Researcher: The target is a mammalian galectin, with this sequence: MAGSFNVPHRTSLPEGIRVGTVLRIRGLVPDKAGRFYVNLLCSEEPGSDAALHFNPRLDESTVVFNSLERGTWGAEERGSGIPFQRGQPFDVLLIATEDGFKAVIADSEYHHFRYRIPPGRVRALEVGGDLQLELVKIF

The starting binder is a nanobody: QWQLVESGGGLVQAGGSLRLSCTASGFIDDNFYVGWYRQTAGNEREWVAFIFSGNYKEYADSVKGRFTISRDNAKNTVYLQMNSLKPEDTAVYYCAALGDDEDEPSWGQGTPVTVSS

Predicted structure:
């Protein structure tokens, strides 16, 4: 259903993420957007580890990928260019492969983030920040 | 929402080929996911390949270079071409589809594939 979700939006993933799982996030980047994020969280509790922090940064013209372990951010990985534009819709796939999360944006592979935390530990998906969220779907 | 029917399974010798078909009873357009999975007795269902939106494709490492997924929208059909088959490919193969307007994937009933040595 096309529509609006309140952000931050959270979906429980009680069985974690398996190889072949596809997370689809579709929405609109507002005219004054700085950043938005998708977190794959290892628990539903505050302070959770994040297996993936997927962070489009319009204000830095890149997408940052990271992990969070016991309160500490890992090494940042940055993709080439910024496949998002203020005022425009987007369609993101986050795909669990054998060795990492693959980000596919507008049908083009953008970045491959190798696992640092096993995807089977993921328990929630959270989407927030500067976006109008239209669809979150897990396959 | 959709009924999916797999076909093309059977018995084949190692090194041989099979082409599986997944035909939908309803309309499938370019904006959804279709995937192939397989399952052996006593094990969890294993992802094999998917095709998304137009022609974007992904494959499990165990089948890369041997299997090809493709789509014919005029026939509402997704194919899995399986070449250089190995006994380890023996399984029941399922297709699954998920469209923009659905909360859960639709699954077929499965088509058995046996690869003999």
């Amino acid at each position: 259903m096309a529509g609006s979700f309140n952000v931050p939006h959270r979906t429980s993933l009680p069985e974690g993420i398996r190889v072949g799982t596809v997370l689809r996030i579709r929405g609109l980047v507002p005219d004054k957007a700085g950043r938005f994020y998708v977190n794959l969280l290892c628990s539903e509790e505050p302070g959770s580890d994040a297996a993936l922090h997927f962070n489009p940064r319009l204000d830095e013209s890149t997408v940052v990928f990271n992990s969070l372990e016991r309160g500490t951010w890992g090494a940042e990985e940055r993709g080439s260019g910024i496949p998002f534009q203020r005022g425009q819709p987007f369609d993101v796939l986050l795909i669990a492969t054998e060795d990492g999360f693959k980000a596919v944006i507008a049908d083009s592979e953008y970045h491959h983030f190798r696992y640092r935390i096993p995807p089977g530990r993921v328990r929630a998906l959270e989407v927030g920040g500067d976006l109008q969220l239209e669809l979150v779907k897990i396959f | 929402q959709w009924q999916l029917v797999e076909s093309g399974g059977g018995l084949v010798q190692a090194g041989g080929s099979l082409r599986l078909s997944c035909t939908a009873s309803g309309f499938i357009d370019d904006n959804f996911y279709v995937g192939w999975y397989r399952q052996t007795a006593g094990n969890e269902r294993e992802w094999v390949a998917f095709i998304f939106s137009g022609n974007y494709k992904e494959y499990a490492d165990s089948v890369k270079g041997r299997f090809t997924i493709s789509r014919d929208n005029a026939k509402n059909t997704v194919y899995l071409q399986m070449n250089s088959l190995k006994p380890e490919d023996t399984a029941v193969y399922y297709c699954a589809a998920l469209g923009d307007d659905e909360d859960e994937p639709s699954w077929g009933q499965g088509t058995p594939v046996t690869v003999s040595s």

Where does it sit?

Modeller: Structures and outcomes here are all computed, with none measured experimentally. Numbering is sequential along each chain, without an antibody scheme. The binder covers a sheet where target Val22, Leu93, Ile95, Val104 and Phe139 form a hydrophobic surface, alongside charged Arg24, Arg26, Lys102 and Lys137. All three binder CDR loops take part, as does some framework.

Researcher: What is your verdict on binder Asp101 to Gln: a help, a hindrance or neither?

Modeller: Neither, by prediction. Both side chains at this CDR3 position only graze target Lys137, so there seems little to gain or lose. Asp101 stays.

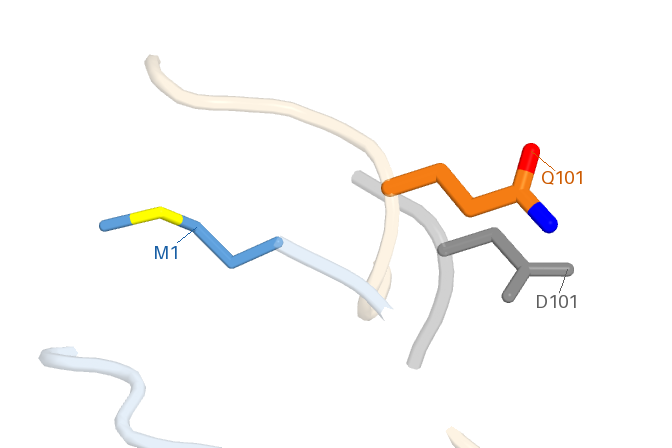
Binder Asp101 to Gln near target Met1, with the old side chain gray, the new one orange and target residues blue. The close-ups each come from a single predicted structure, whose polar contacts are dashed; some don't hold up in repeat predictions, and the text doesn't count them.

Researcher: Is Tyr56 to Glu, in CDR2, likely to harm binding?

Modeller: No, it is predicted to be neutral. Glu still lies against target Ile95 and Val104 and adds a salt bridge to Lys102, while binder Glu58 stops packing against that lysine. These changes may cancel, and Tyr56 stays.

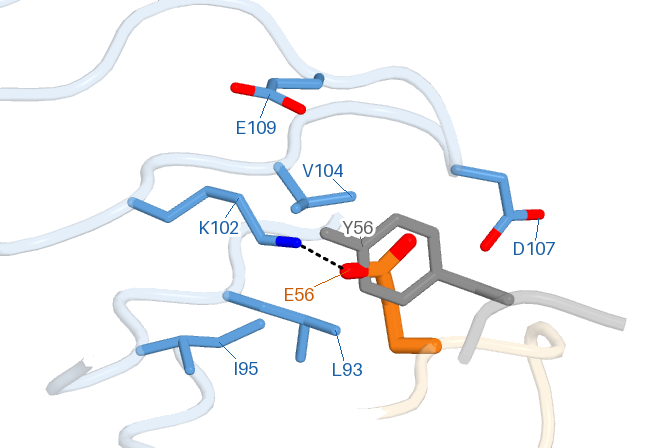
Binder Tyr56 to Glu, with target Ile95, Lys102 and Val104.

Researcher: Before I order Asp100 to Tyr, in CDR3, does it hurt binding?

Modeller: Yes, predicted binding suffers badly. Asp100 forms salt bridges with target Arg24 and Arg26 and a backbone hydrogen bond to Lys137. With Tyr, the binder cannot be placed reliably, so blaming lost charge or added bulk is only inference.

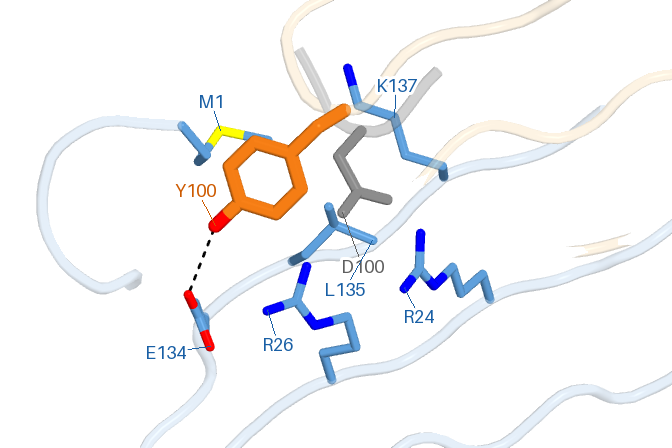
Binder Asp100 to Tyr, with target Arg24, Arg26 and Lys137.

Researcher: Imagine the running best with only Asp100 to Gly. How does affinity compare?

Modeller: Predicted affinity is lower. Gly merely brushes target Leu135 and Lys137, and losing both salt bridges and the backbone bond probably explains the drop.

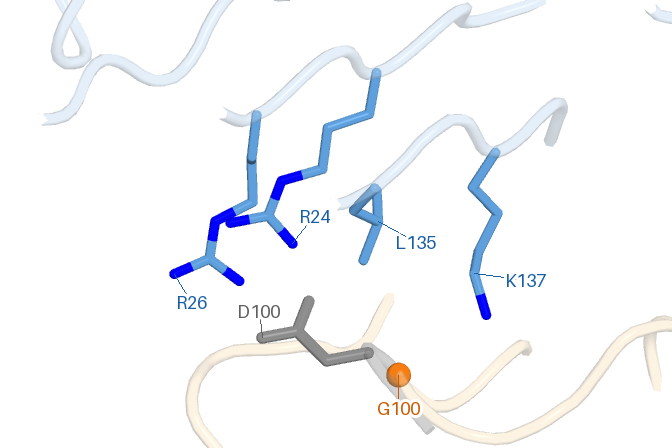
Binder Asp100 to Gly, with target Arg24, Arg26, Leu135 and Lys137.

Researcher: What happens to binding with Pro105 to Glu?

Modeller: It is expected to stay put. This CDR3 proline rests on target Phe139, while Glu finds no lasting partner, so that contact appears dispensable. Pro105 stays.

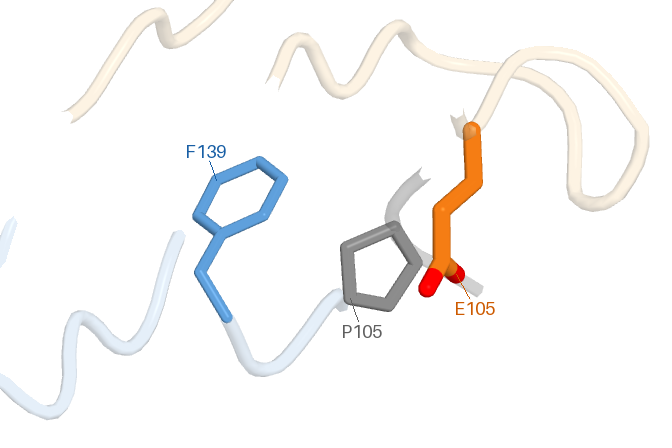
Binder Pro105 to Glu, with target Phe139.

Researcher: Are Leu98 to Ile and Asp101 to Ile together a help, a hindrance or neither?

Modeller: Neither, really, as modelled. In CDR3, Ile98 keeps leucine's contact with target Phe139 but loses Lys137, which position 101 still only skims. Binder Asn31 gains a hydrogen bond to target Arg24. The pair is not carried forward.

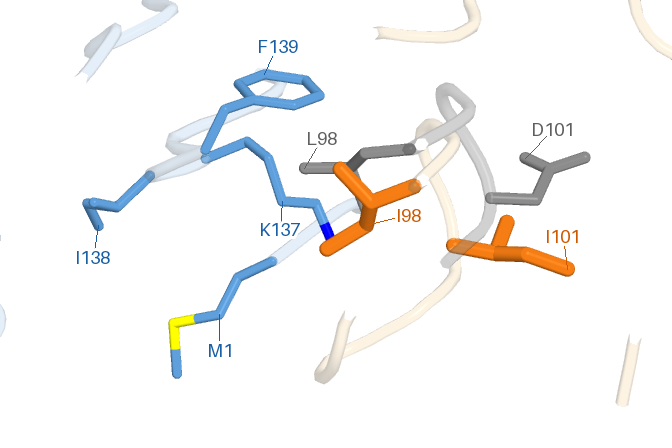
Binder Leu98 to Ile and Asp101 to Ile, with target Lys137 and Phe139.

Researcher: Is Glu58 to Arg, in CDR2, likely to be harmful?

Modeller: Yes, it is predicted to be very harmful. Glu58 packs against target Lys102 and forms a salt bridge with it, despite nearby target Glu109. The Arg variant has no dependable placement, though repulsion from the lysine is a plausible cause.

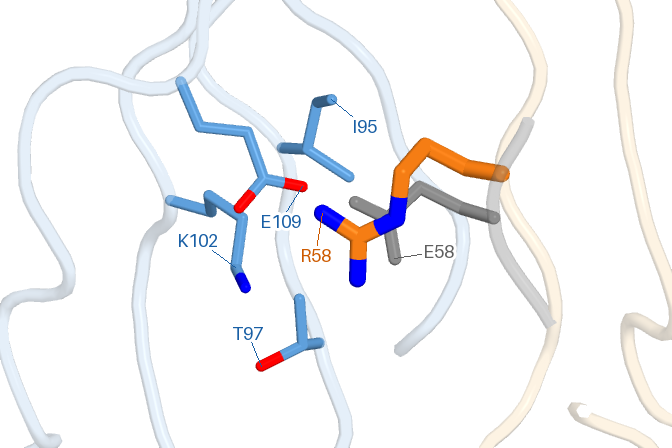
Binder Glu58 to Arg, with target Lys102 and Glu109.

Researcher: Before Asp100 to Met goes on the order sheet, does it hurt?

Modeller: Yes, computed binding suffers. Met keeps the backbone bond to target Lys137 and touches Leu135, but that apparently cannot replace two salt bridges. Binder Asp61 also loses its backbone bond to target Glu98.

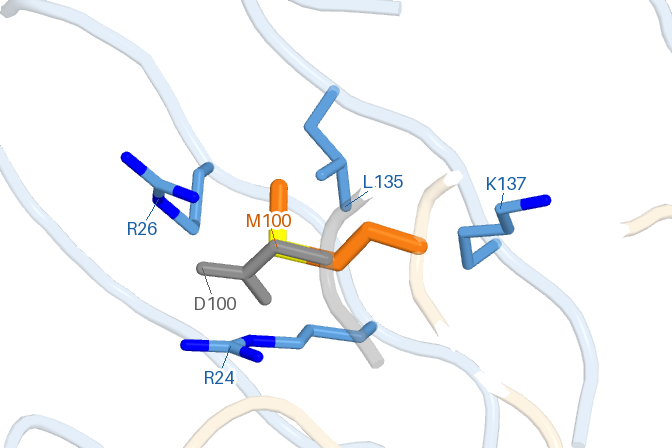
Binder Asp100 to Met, with target Arg24, Arg26, Leu135 and Lys137.

Researcher: Suppose the only mutation is Gly99 to Glu, in CDR3. How does affinity compare?

Modeller: It is predicted to be roughly unchanged. Glycine's backbone hydrogen bond to target Lys137 gives way to a glancing contact, perhaps tolerated because neighbouring binder residues also hold that lysine. The starting design remains the running best.

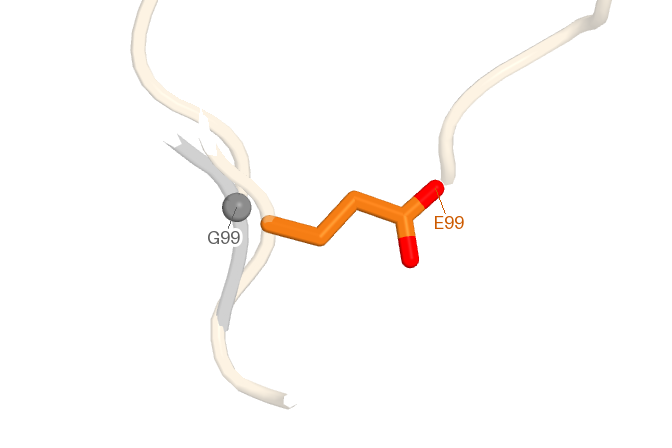
Binder Gly99 to Glu, with no target residue close enough to draw.

Researcher: What happens with Tyr33 to Phe, in CDR1?

Modeller: Predicted binding goes up, making this the running best. Tyr touches target Val22, Arg24, Leu93 and Phe139, whereas Phe keeps only Val22 and Phe139. Fewer contacts do not explain a gain, but removing a hydroxyl may make the ring easier to bury among hydrophobic neighbours.

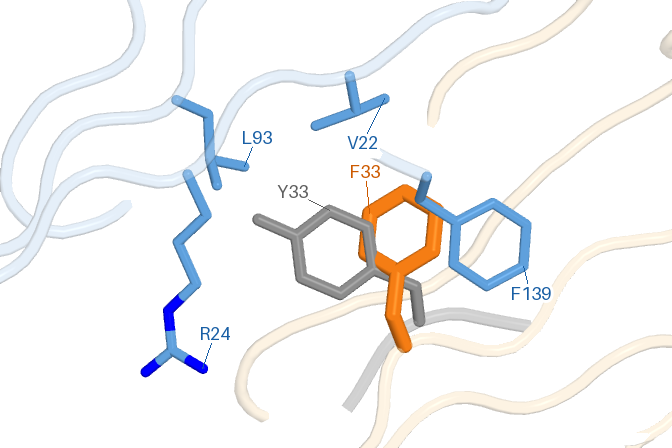
Binder Tyr33 to Phe, with target Val22, Arg24, Leu93 and Phe139.

Researcher: Your verdict on Asn31 to Tyr, in CDR1, together with Leu98 to Ile?

Modeller: A predicted help, and both join the running best. Asn31 grazes target Arg24, while Tyr31 has no steady partner. Ile98 again keeps target Phe139 and loses Lys137.

The binder also shifts, bringing its Phe32 onto target Arg24, Leu93 and Phe139. Binder Phe50 leaves target Ile95, binder Phe52 leaves Arg24, and binder Ala96 leaves Phe139. The new seating may explain the gain, but this round cannot credit either mutation alone.

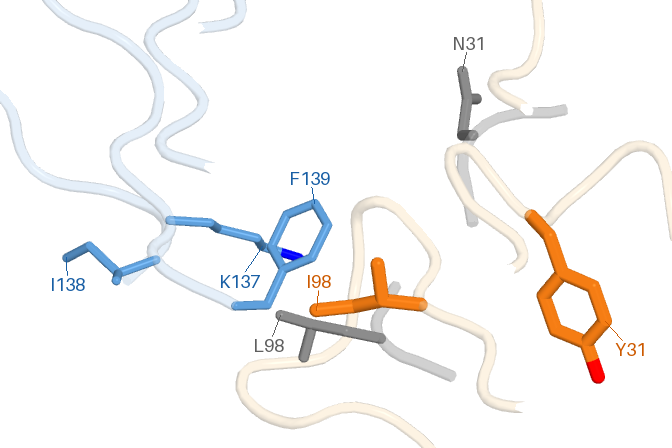
Binder Asn31 to Tyr and Leu98 to Ile, with target Lys137, Ile138 and Phe139.

Researcher: Is Phe52 to Trp, in CDR2, likely to harm binding?

Modeller: Yes, harm is predicted. Phe52 sits on target Val22, Leu93 and Ile95. The larger ring keeps Leu93 but trades the others for Asp91, Val104 and Asp107, and binder Phe32 loses target Leu93 and Phe139. Binder Phe50 regains target Ile95, yet the extra bulk seems to unsettle the hydrophobic fit.

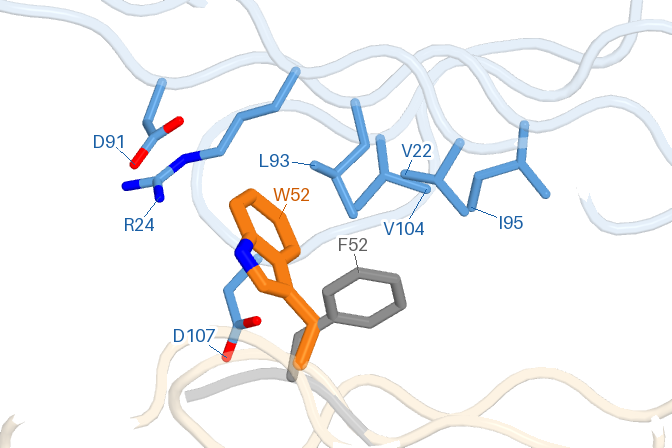
Binder Phe52 to Trp, with target Val22, Asp91, Leu93, Ile95, Val104 and Asp107.

Researcher: Before I order the reversal, Phe33 to Tyr, does it hurt in this setting?

Modeller: Yes, modelled binding suffers. Phe33 now rests on target Phe139, whereas Tyr only skims Val22, although binder Tyr56 picks up target Ile95. The hydroxyl again looks unwelcome, and Phe33 stays.

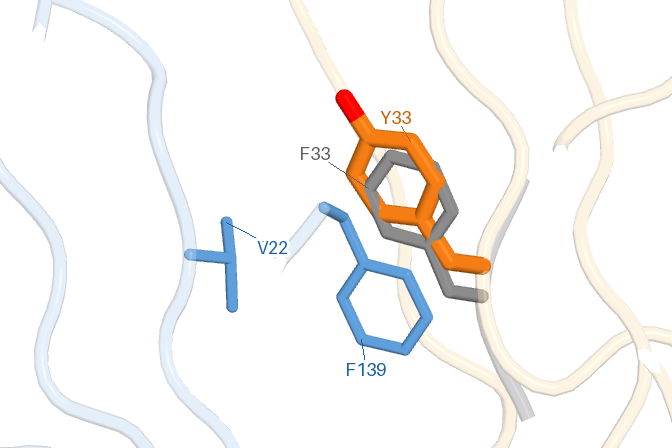
Binder Phe33 to Tyr, with target Val22 and Phe139.

Researcher: Imagine the running best with just Asp100 to Gln. How does affinity compare?

Modeller: Predicted affinity is comparable. Here Asp100 has a salt bridge to target Arg24 alone, plus its backbone bond to Lys137. Gln instead hydrogen-bonds to Arg24 through side chain and backbone, which may compensate, even as binder Gly99 loses its bond to target Lys137. Asp100 stays.

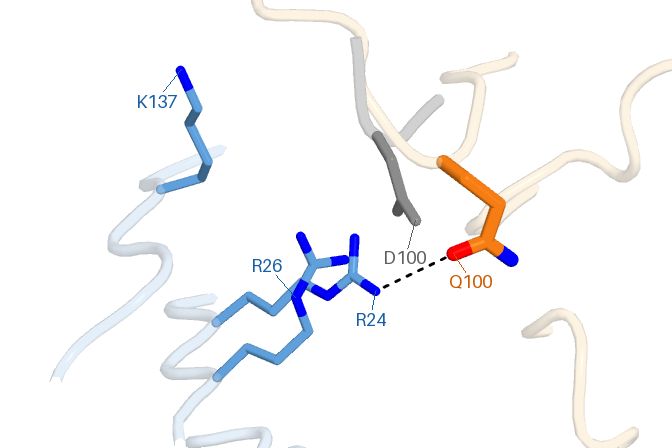
Binder Asp100 to Gln, with target Arg24, Arg26 and Lys137.

Researcher: What happens to binding with Tyr56 to Arg?

Modeller: It is expected to go down. Arg keeps tyrosine's contact with target Val104, adds Asp107 and forms a salt bridge with Glu109, but it brings positive charge near target Lys102. That repulsion may outweigh the additions, consistent with Glu being tolerated here earlier.

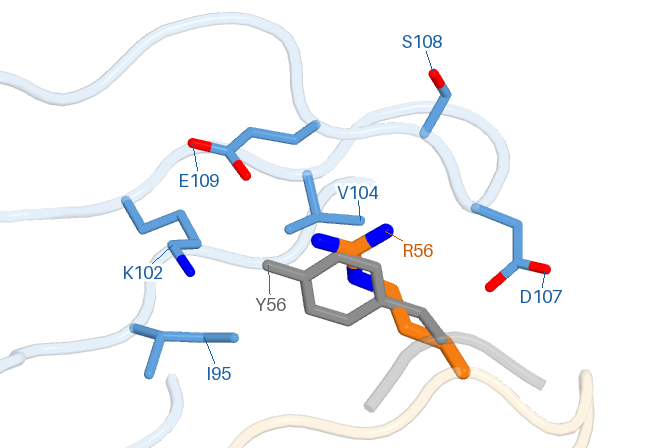
Binder Tyr56 to Arg, with target Lys102, Val104, Asp107 and Glu109.

Researcher: Tyr56 to Ile with Asp101 to Phe: a help, a hindrance or neither?

Modeller: A large hindrance, by prediction. Ile56 still touches target Val104, and position 101 swaps a faint contact with target Lys137 for one with Arg26. The contacts do not explain so large a drop, and neither mutation can be blamed alone.

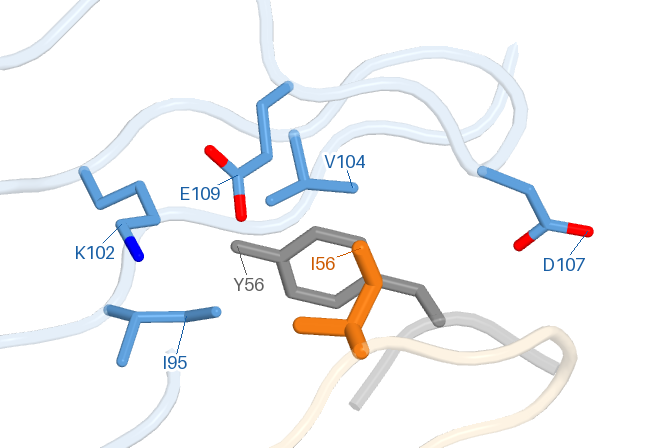
Binder Tyr56 to Ile, with target Ile95, Lys102 and Val104.

Researcher: Is Asp29 to Ser, in CDR1, likely to be harmful?

Modeller: No, it is predicted to be beneficial, and it joins the running best. Neither residue holds a steady target contact, so the effect is probably indirect. Binder framework Trp47 gains packing and a hydrogen bond with target Glu98, and binder Tyr56 reaches target Ser108. Those Trp47 contacts also appear with Arg56, so they do not guarantee a gain.

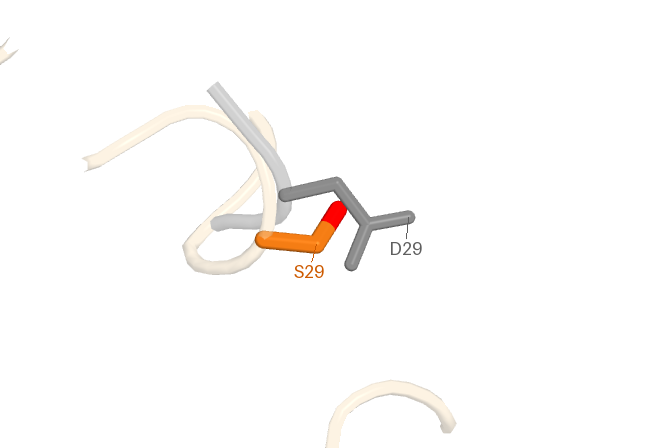
Binder Asp29 to Ser, with no target residue close enough to draw.

Researcher: Before I order Phe32 to Glu, in CDR1, does it hurt?

Modeller: Yes, predicted binding suffers greatly. Phe32 lies against target Arg24, Leu93 and Phe139. Glu keeps Phe139 and forms salt bridges with Arg24 and Lys137, but loses Leu93. Other binder aromatics rearrange, with Trp47 leaving target Glu98. The charge pairs seem a poor substitute for the ring's packing.

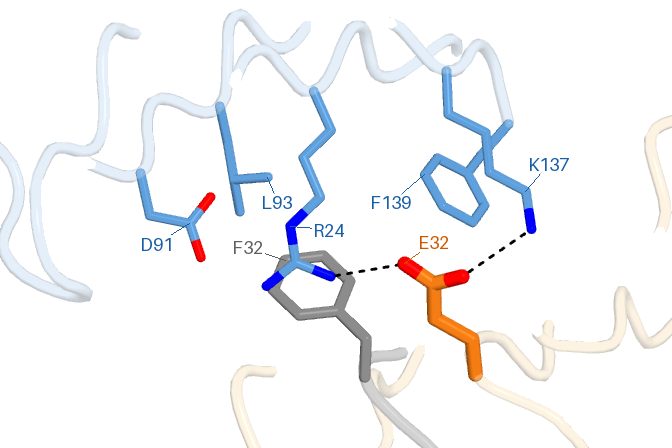
Binder Phe32 to Glu, with target Arg24, Leu93, Lys137 and Phe139.

Researcher: Which design ranks highest overall?

Modeller: The one carrying Asp29 to Ser, Asn31 to Tyr, Tyr33 to Phe and Leu98 to Ile. Its predicted binding is far better than the start's, and its interface is confidently modelled. Its sequence is: QWQLVESGGGLVQAGGSLRLSCTASGFISDYFFVGWYRQTAGNEREWVAFIFSGNYKEYADSVKGRFTISRDNAKNTVYLQMNSLKPEDTAVYYCAAIGDDEDEPSWGQGTPVTVSS

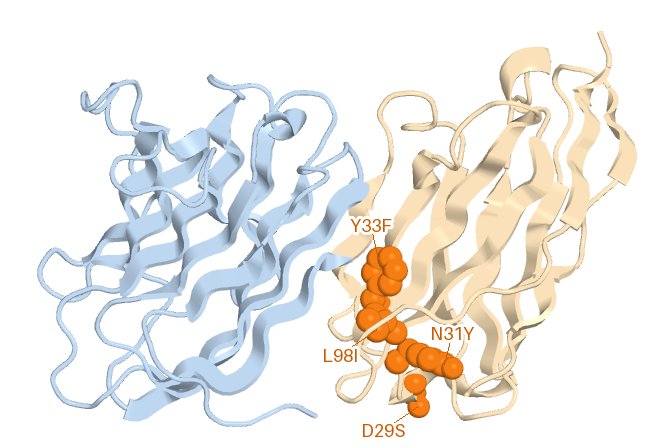
The whole final complex, with the target pale blue, the binder pale orange and side chains that differ from the start as orange spheres.

Researcher: What does this target want from a binder?

Modeller: The predictions favor hydrophobic rings over target Val22, Leu93, Ile95 and Phe139, supplied by Phe at binder positions 32, 33 and 52. Binder Trp47, Phe50 and Ile98 extend that packing.

Around it, they favor partners for the target's positive charges: binder Glu58 for Lys102, and binder Asp100 for Arg24 and Arg26. Hydrogen-bonding Gln is tolerated at 100 in a later design, while Gly, Met and Tyr fare worse in the starting one. Away from direct contact, they favor Ser over Asp at binder position 29.

On the binder, they argue against Glu at 32, a ring hydroxyl at 33, Trp at 52, Arg at 56 or 58, and Ile56 combined with Phe101. A new salt bridge is not enough to improve predicted binding when it costs hydrophobic packing or brings like charges together.